# Mutating a minibinder against a bacterial SIS domain

The target is the SIS domain of glutamine--fructose-6-phosphate aminotransferase [isomerizing] from Symbiobacterium thermophilum.

Target sequence: SAAEVRALRKVAMVACGTAAHAGLVGRYLIERLAGIPVEWDLASEYRYREPLVDEHTLFVAVSQSGETADTLAALREARSRGARVLAVTNVVGSTVAREADWVLYTWAGPEIAVASTKAYSTQVVALTLLAIWLGQQNGR

Starting binder: SRMSFKDWLEARGEDEVPEEEVETIEEALDRFFTGDDPLRAANDLLSKVGGKSLRVIELVIEYLEEN

Backbone model:
Amino acid sequence: SAAEVRALRKVAMVACGTAAHAGLVGRYLIERLAGIPVEWDLASEYRYREPLVDEHTLFVAVSQSGETADTLAALREARSRGARVLAVTNVVGSTVAREADWVLYTWAGPEIAVASTKAYSTQVVALTLLAIWLGQQNGR
Amino acid sequence: SRMSFKDWLEARGEDEVPEEEVETIEEALDRFFTGDDPLRAANDLLSKVGGKSLRVIELVIEYLEEN
Repeated sequence: SAAEVRALRKVAMVACGTAAHAGLVGRYLIERLAGIPVEWDLASEYRYREPLVDEHTLFVAVSQSGETADTLAALREARSRGARVLAVTNVVGSTVAREADWVLYTWAGPEIAVASTKAYSTQVVALTLLAIWLGQQNGR
Repeated sequence: SRMSFKDWLEARGEDEVPEEEVETIEEALDRFFTGDDPLRAANDLLSKVGGKSLRVIELVIEYLEEN
């Protein structure tokens, strides 16, 4: 809701592999369009940094499969600290999608066997939409 | 203010996207920007874009960044 967005003090974003590049673009877009600071990290390093996450943080996990162990561990750590979780994933019913508060599906399709470029591009669309939505709720 | 996706494509001289796809994407974009449930609208848009060519996906990204 708009009230929940206005209460956010930051976004924490994690990704692995090719999704990491989409996360960097997403960080740029969210900071530019919504004016909310973004902490971006590789999922494998996130939990070792003693993350600064609380109930005013939106945790964004970018995982095509929704089953990446490091991403799940980071998601669970953030949730245990009170963060609300949004997942960007290609797999309906994946573990990440089931554990998130909100989900954006990339719909790249597994039978497409598409080069990682298409999965990346749809992740960028999802993160762009998120950035616009957050900006609209902050009155931008 | 916000140029429609169709008008934006015409301004760029882009005519390779089938008209049906343009209309479908434009409708989803309108729901996202003006509707009561932007998260659902975003998932709708993603479902329609995810099956399209890489070119169409890239055009949508550019549109969103510019508008």

All structures and binding effects described here are computed, not measured.

1. Does the binder weaken with methionine in place of Asn43 and tyrosine in place of Ser47? Asn43 hydrogen-bonds to the target's backbone at Val103 and Tyr105 and rests on its Leu104, while Ser47 lies against target Trp107. Yes, predicted binding is far weaker, and the starting design remains the parent. No reliable pose emerges. Methionine cannot reproduce asparagine's hydrogen bonds, a plausible cause, though the bulky tyrosine may contribute.

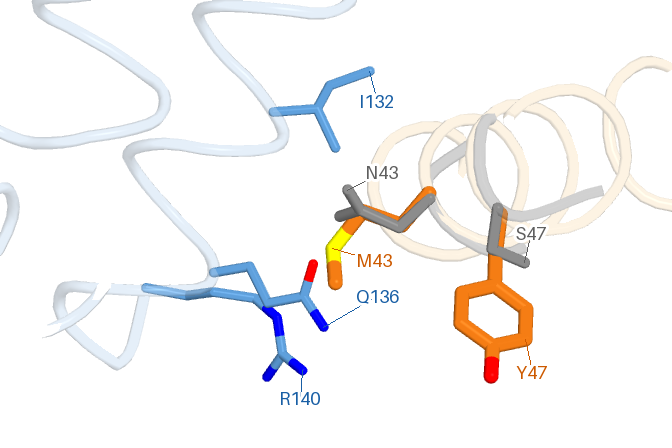
Methionine in place of Asn43 and tyrosine in place of Ser47, with the parent overlaid on the new pose, old side chains gray, new ones orange, and target Ile132, Gln136 and Arg140 blue. The close-ups each come from a single predicted structure, whose polar contacts are dashed; the description keeps to bonds found in a majority of the models.

2. How does affinity respond to aspartate in place of Glu16 and serine in place of Gly50? Glu16, in a loop, has no lasting target contact, and Gly50, in helix 3, grazes target Thr106, Trp107, Ala108, Lys118 and Thr122. Predicted affinity hardly moves, so the parent stays. Ser50 meets target Trp107 and hydrogen-bonds to its backbone, while its own backbone bonds to target Lys118. Binder Ala42 and Leu46 lose some packing, which may cancel the gain.

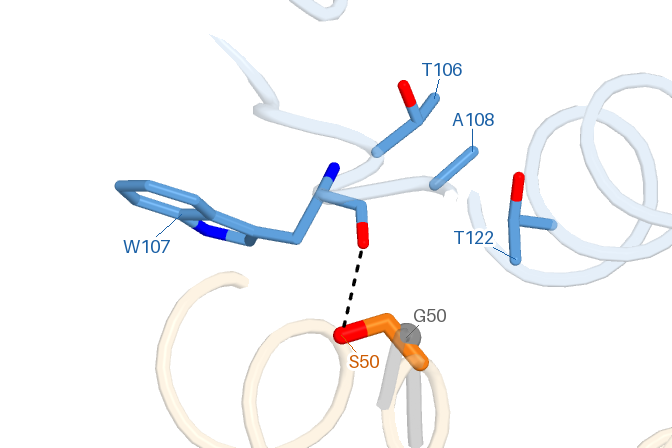
Serine in place of Gly50, with target Thr106, Trp107, Ala108 and Thr122.

3. Would glutamine in place of both Phe33 and Gly50, plus tryptophan in place of Ile57, be an upgrade? Phe33 brushes target Ile132 and Gln136, Gly50 skims the target's Trp107 loop, and Ile57, in helix 4, sits against target Lys118, Ser121 and Thr122. No, it is a predicted downgrade and is dropped. The binder's placement becomes uncertain. Tryptophan may be too large here, but its effect is not isolated.

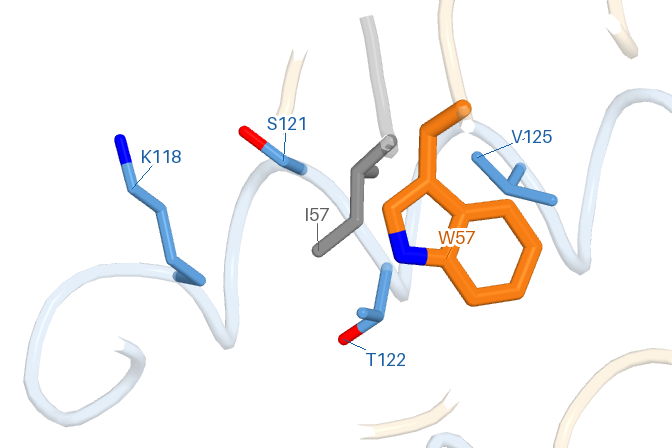
Tryptophan in place of Ile57, with target Lys118, Ser121, Thr122 and Val125.

4. Is binding weaker with alanine in place of Gly50, arginine in place of Gly51 and methionine in place of Lys52? Both glycines lightly touch target Trp107 and Lys118, and the Lys52 backbone hydrogen-bonds to that lysine. Not weaker, just equivalent in the prediction, so the parent stands. Ala50 settles against target Trp107, though binder Leu46 and Leu54 lose contacts. Met52 keeps the hydrogen bond, which needs only its backbone.

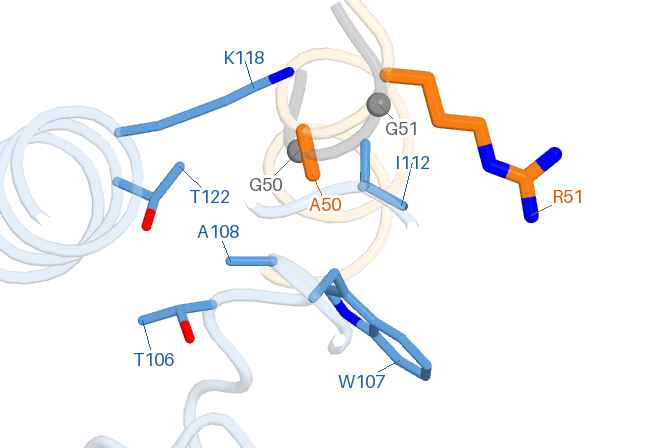
Alanine in place of Gly50 and arginine in place of Gly51, with target Trp107, Ile112, Lys118 and their neighbors.

5. What is the effect of arginine in place of Gly51 and isoleucine in place of Glu65? Gly51 just reaches target Trp107 and Lys118, and Glu65, in helix 4, grazes target Leu29. There is no discernible effect on computed affinity, and neither mutation is kept. Both new side chains make only glancing contact, so they probably bury too little surface to help.

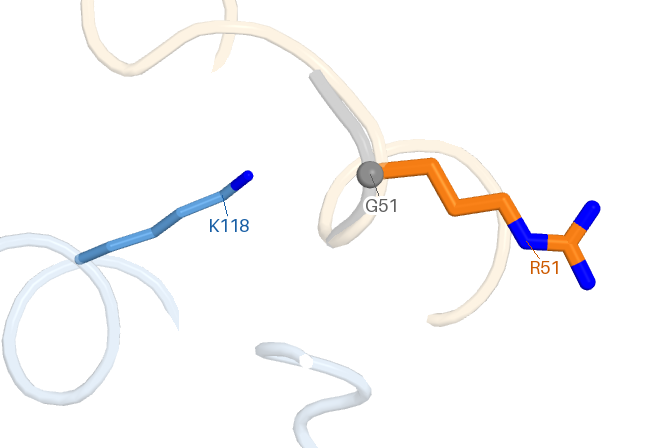
Arginine in place of Gly51, with target Lys118.

6. Suppose the binder has alanine in place of Ser47, which leans on target Trp107, and methionine in place of Lys52, whose backbone bonds to target Lys118. Is that an upgrade? No, the prediction is more of a wash, and the parent is unchanged. Both interactions survive, suggesting that neither the serine hydroxyl nor the binder lysine's charge is essential.

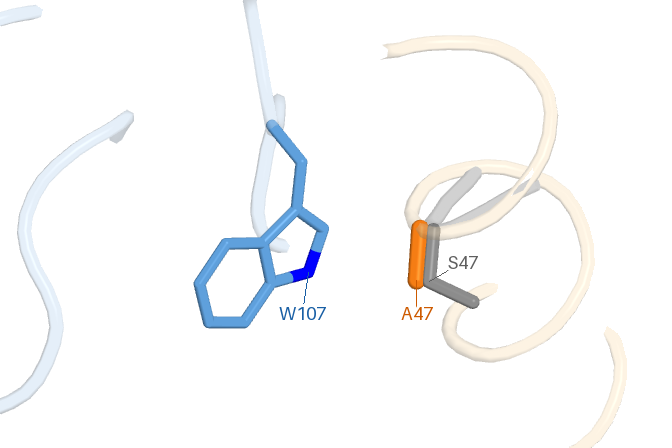
Alanine in place of Ser47, with target Trp107.

7. Does binding suffer with leucine in place of Phe32, aspartate in place of Gly51 and histidine in place of Leu54? Phe32, in helix 2, nestles among target Leu129, Ile132 and Trp133, Gly51 brushes target Trp107 and Lys118, and Leu54 meets target Thr117. Yes, modelled binding is weaker, so the parent stays. There is no trustworthy pose to inspect. Removing an aromatic ring from that hydrophobic patch could be costly, but the other mutations may share the blame.

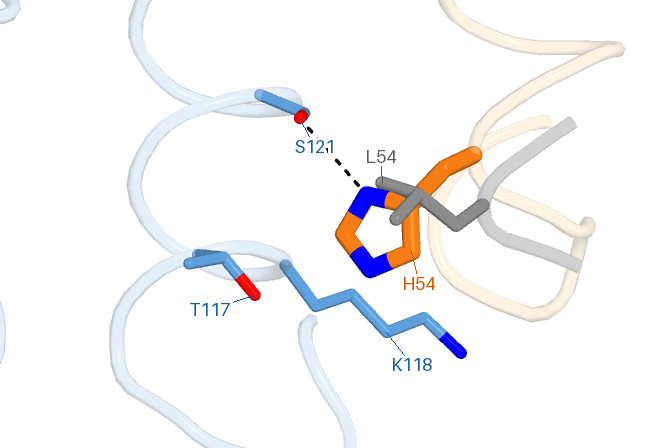
Histidine in place of Leu54, with target Thr117, Lys118 and Ser121.

8. What happens to affinity with tyrosine in place of Phe33, alanine in place of Gly50 and glutamine in place of Asn67? Phe33 grazes target Ile132 and Gln136, Gly50 skims the target's Trp107 loop, and the terminal Asn67 has no stable target partner. Predicted affinity increases greatly, and this design becomes the parent. Ala50 presses against target Trp107, while Tyr33 still touches lightly and Gln67 stays free. Binder Leu39 trades target Leu104 for Trp133, and binder Glu65 closes on target Leu29. Alanine may fill a small gap and steady helix 3, but it brings no net gain with different companions in trial 4, so it cannot take sole credit.

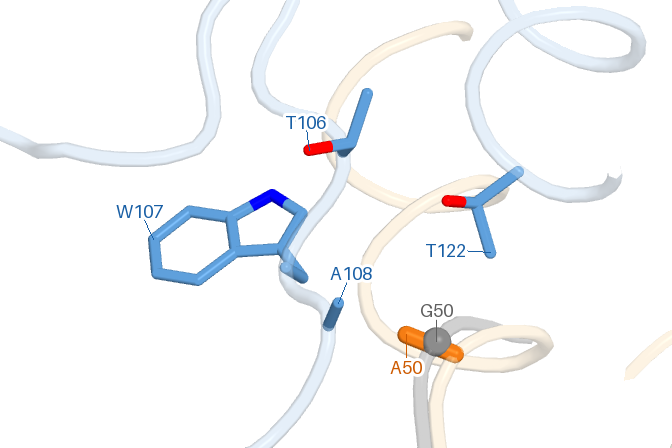
Alanine in place of Gly50, with target Thr106, Trp107, Ala108 and Thr122.

9. Would leucine in place of both Ala42 and Asn43, with histidine in place of Gly51, improve binding? Ala42 sits against target Leu129, Asn43 bonds to the target's strand at Val103 and Tyr105, and Gly51 brushes target Lys118. No, it is a large predicted downgrade and is discarded. The binder finds no convincing position. As in trial 1, a nonpolar residue at 43 cannot satisfy the strand's backbone, and crowding at 42 may add to the cost.

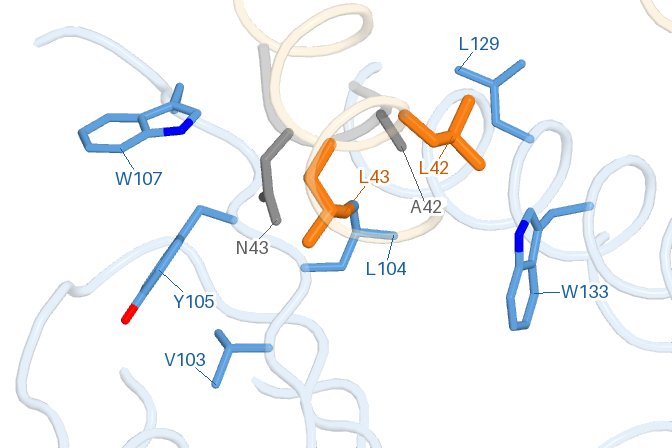
Leucine in place of Ala42 and Asn43, with target Val103, Leu104, Tyr105, Trp107, Leu129 and Trp133.

10. Does asparagine in place of Leu54, which rests on target Thr117, make a weaker binder? No, predicted binding is about equal, and the parent keeps leucine. Asn54 hydrogen-bonds to the same threonine. Threonine offers both a methyl and a hydroxyl group, which may explain why either a nonpolar or a polar partner serves.

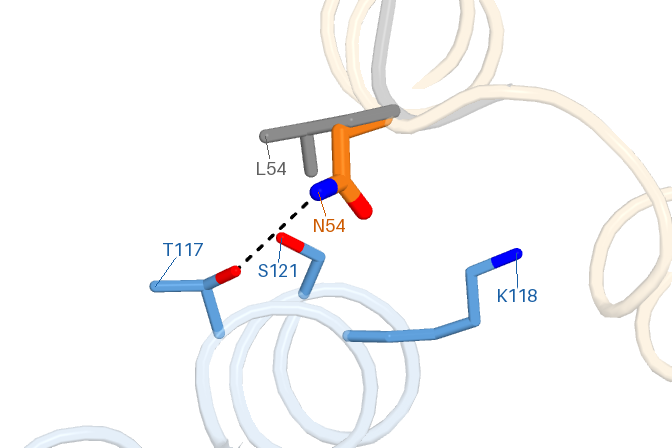
Asparagine in place of Leu54, with target Thr117, Lys118 and Ser121.

11. How is affinity affected by aspartate in place of both Ser1, at the binder's tip, and Glu21, in helix 2? Neither original residue holds a target contact. Computed affinity decreases, and the pair is rejected. The aspartates do not engage the target either. Binder Glu65 slips off target Leu29, but the contacts offer no clear explanation.

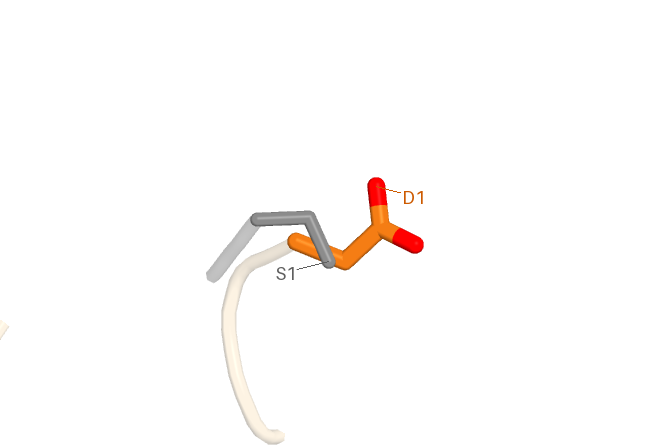
Aspartate in place of Ser1, with no target residue near enough to draw.

12. Is it an upgrade to put alanine in place of Glu27 and lysine in place of Gly51? Glu27, in helix 2, has no persistent target contact, and Gly51 only grazes target Lys118. Yes, a slight predicted upgrade, and this becomes the parent. The new residues touch no more than the old ones, but the backbones of binder Asn43 and Glu65 gain hydrogen bonds to target Trp107 and Arg32, respectively. Any benefit seems indirect.

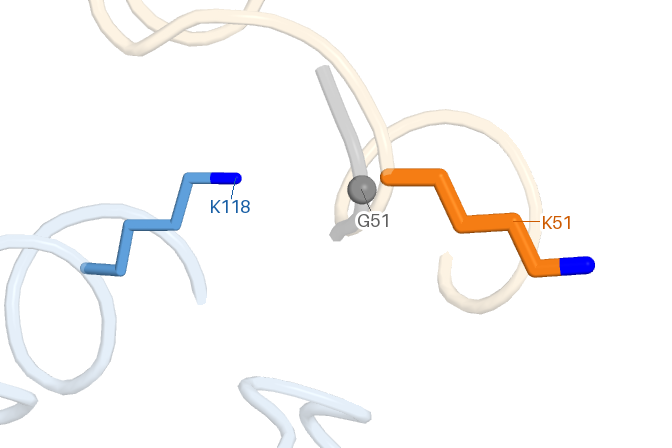
Lysine in place of Gly51, with target Lys118.

13. What does glutamine in place of Glu65 do to affinity? In the parent, Glu65 lies against target Leu29, and its backbone bonds to target Arg32. Predicted affinity increases, and the mutation joins the parent. Gln65 keeps the Leu29 contact without the backbone bond. A neutral amide may be easier to hold beside leucine than a charge is. Still, isoleucine brings no gain in trial 5, alongside another mutation, so removing charge may not be the whole story.

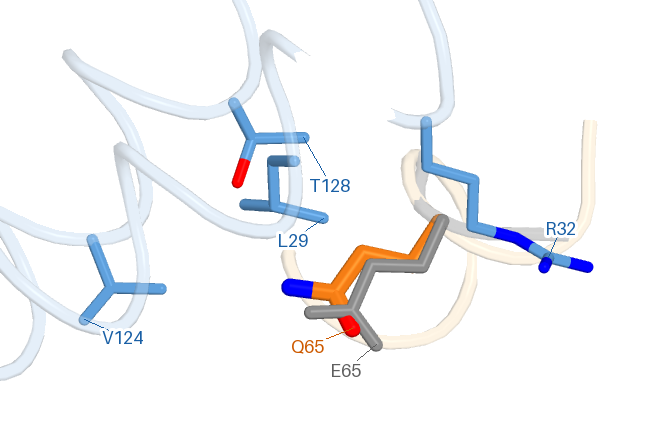
Glutamine in place of Glu65, with target Leu29, Arg32, Val124 and Thr128.

14. Is the binder weaker with isoleucine in place of Ala42, whose methyl group meets target Leu129? Yes, it is predicted to be far weaker, so alanine stays. Ile42 reaches target Leu104 as well as Leu129, but binder Leu46, one helical turn away, loses both. The larger, branched side chain probably displaces a neighbor that already fits well.

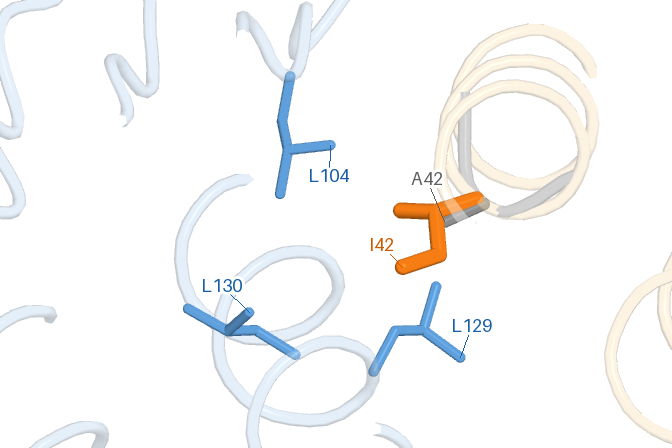
Isoleucine in place of Ala42, with target Leu104, Leu129 and Leu130.

15. How does affinity change with tryptophan in place of Asn43 and isoleucine in place of Leu46? Asn43 bonds to the target's strand, and Leu46 nestles among target Leu104, Val125, Ala126 and Leu129. Modelled affinity falls sharply, and the parent stands. The complex has no dependable arrangement. Losing the asparagine's hydrogen bonds is again a likely cause, though the altered shape at 46 may also matter.

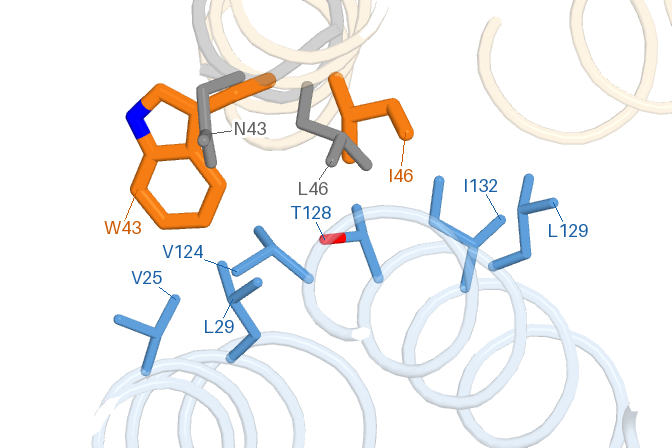
Tryptophan in place of Asn43 and isoleucine in place of Leu46, with the parent overlaid on the new pose and target Val25, Leu29, Val124, Thr128, Leu129 and Ile132 drawn.

16. Suppose the only mutation is aspartate in place of Leu46, amid target Leu104, Val125, Ala126 and Leu129. Would that help binding? No, it is a computed downgrade, and leucine is retained. Asp46 holds on to target Ala126 alone. A short, charged side chain probably leaves this hydrophobic patch underfilled while paying to shed its water.

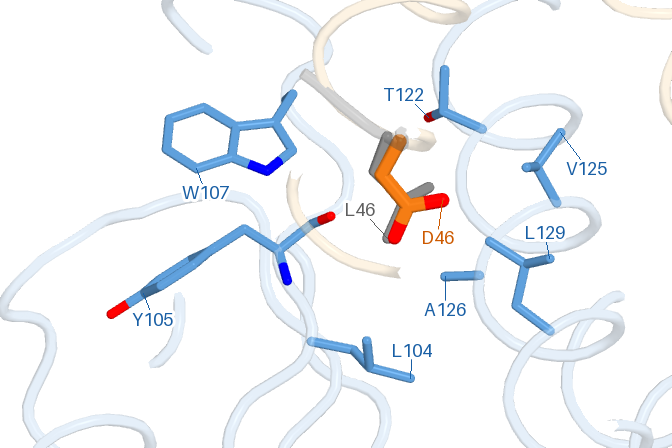
Aspartate in place of Leu46, with target residues including Leu104, Val125, Ala126 and Leu129.

17. Does binding weaken with alanine in place of both Glu10 and Ser47, plus leucine in place of Tyr33? Glu10, in helix 1, has no regular target partner, Ser47 touches target Trp107, and Tyr33 now rests on target Ile132. Yes, predicted binding is much weaker, and none is kept. Ala47 preserves its contact, but Leu33 gives up Ile132 for a backbone bond to target Gln136. Binder Arg2 also approaches the like-charged target Arg140. Lost packing and repulsion could both contribute, while trial 6 makes Ala47 a less likely culprit.

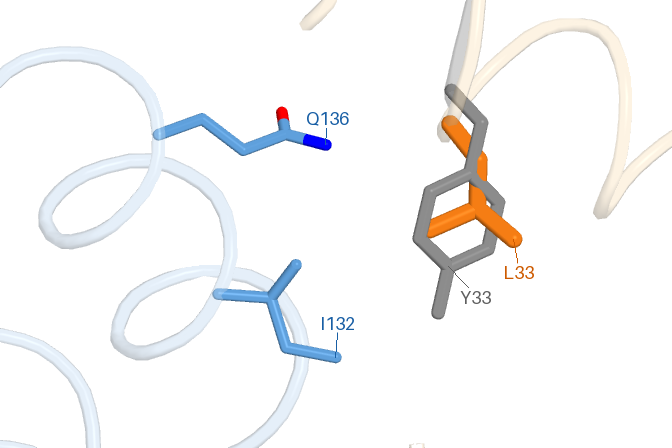
Leucine in place of Tyr33, with target Ile132 and Gln136.

18. What is the effect of threonine in place of Leu45, a helix 3 residue that leans on target Leu129? Predicted affinity shows no clear change, and the parent stays. Thr45 still reaches Leu129, so a smaller side chain with a methyl group appears sufficient here.

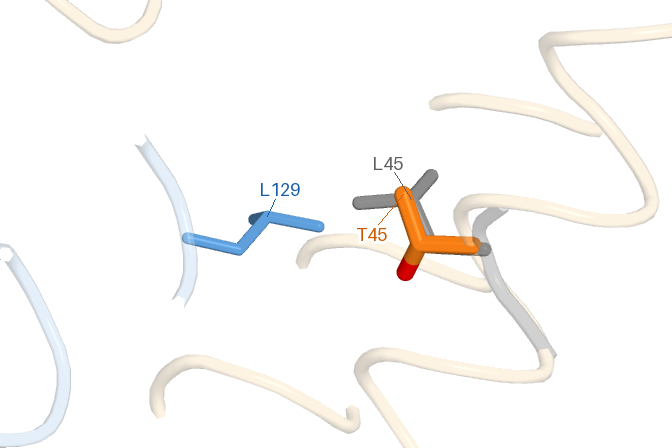
Threonine in place of Leu45, with target Leu129.

19. Would methionine in place of Ala42 and isoleucine in place of Leu46 be an upgrade? Both original residues touch target Leu129, and Leu46 also meets target Leu104, Val125 and Ala126. No, it is a predicted downgrade, and the parent holds. Met42 adds target Leu104 and Trp133, while Ile46 gains target Thr106 and Trp107 but loses Val125. Wider contact need not mean better fit: bulk at 42 may again disturb the helix's seating, although the two mutations cannot be separated.

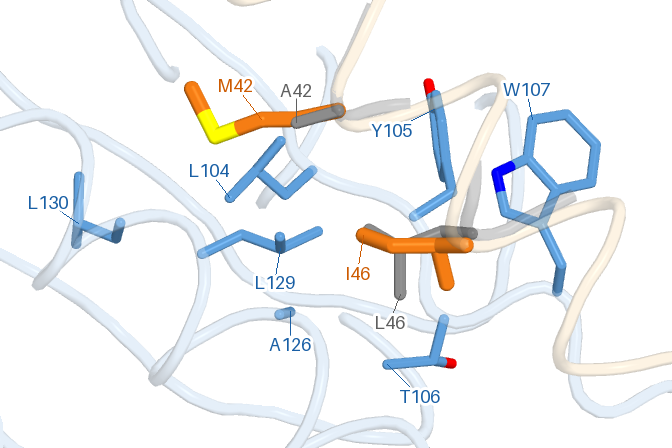
Methionine in place of Ala42 and isoleucine in place of Leu46, with target residues including Leu104, Thr106, Trp107, Ala126 and Leu129.

The best design is the one from trial 13, predicted to bind far better than the start and with a confidently modelled interface. It carries Tyr33, Ala50 and Gln67 from trial 8, Ala27 and Lys51 from trial 12, and Gln65.

Final binder: SRMSFKDWLEARGEDEVPEEEVETIEAALDRFYTGDDPLRAANDLLSKVAKKSLRVIELVIEYLQEQ

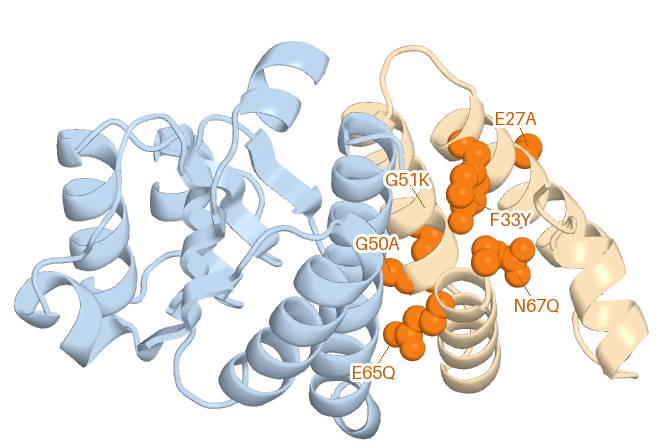
The final complex, with the target pale blue, the binder pale orange and side chains that differ from the start shown as orange spheres.

The predictions favor a binder that covers the target's hydrophobic surface around Leu104, Val125, Leu129, Ile132 and Trp133 without crowding it. On binder helix 3, that means a small alanine at 42, leucine at 46, and asparagine at 43 to hydrogen-bond with the target's strand. Small residues at 47 and 50 suit target Trp107. Aromatic residues at binder positions 32 and 33 also look preferable, although this evidence, like that for Asn43, comes from combined mutations.

Binder Pro38 and Leu39 cover target Trp133, and binder Ile57, Ile61 and Leu64 line the target's helix, though none is tested alone. At binder position 65, the predictions favor glutamine over glutamate beside target Leu29. Binder positions 45, 51, 52 and 54 are more forgiving. The predictions argue against bulk at 42, a negative charge at 46 and hydrophobic replacements at 43, and they give reason to be wary of any new contact that pushes a well-seated neighbor aside.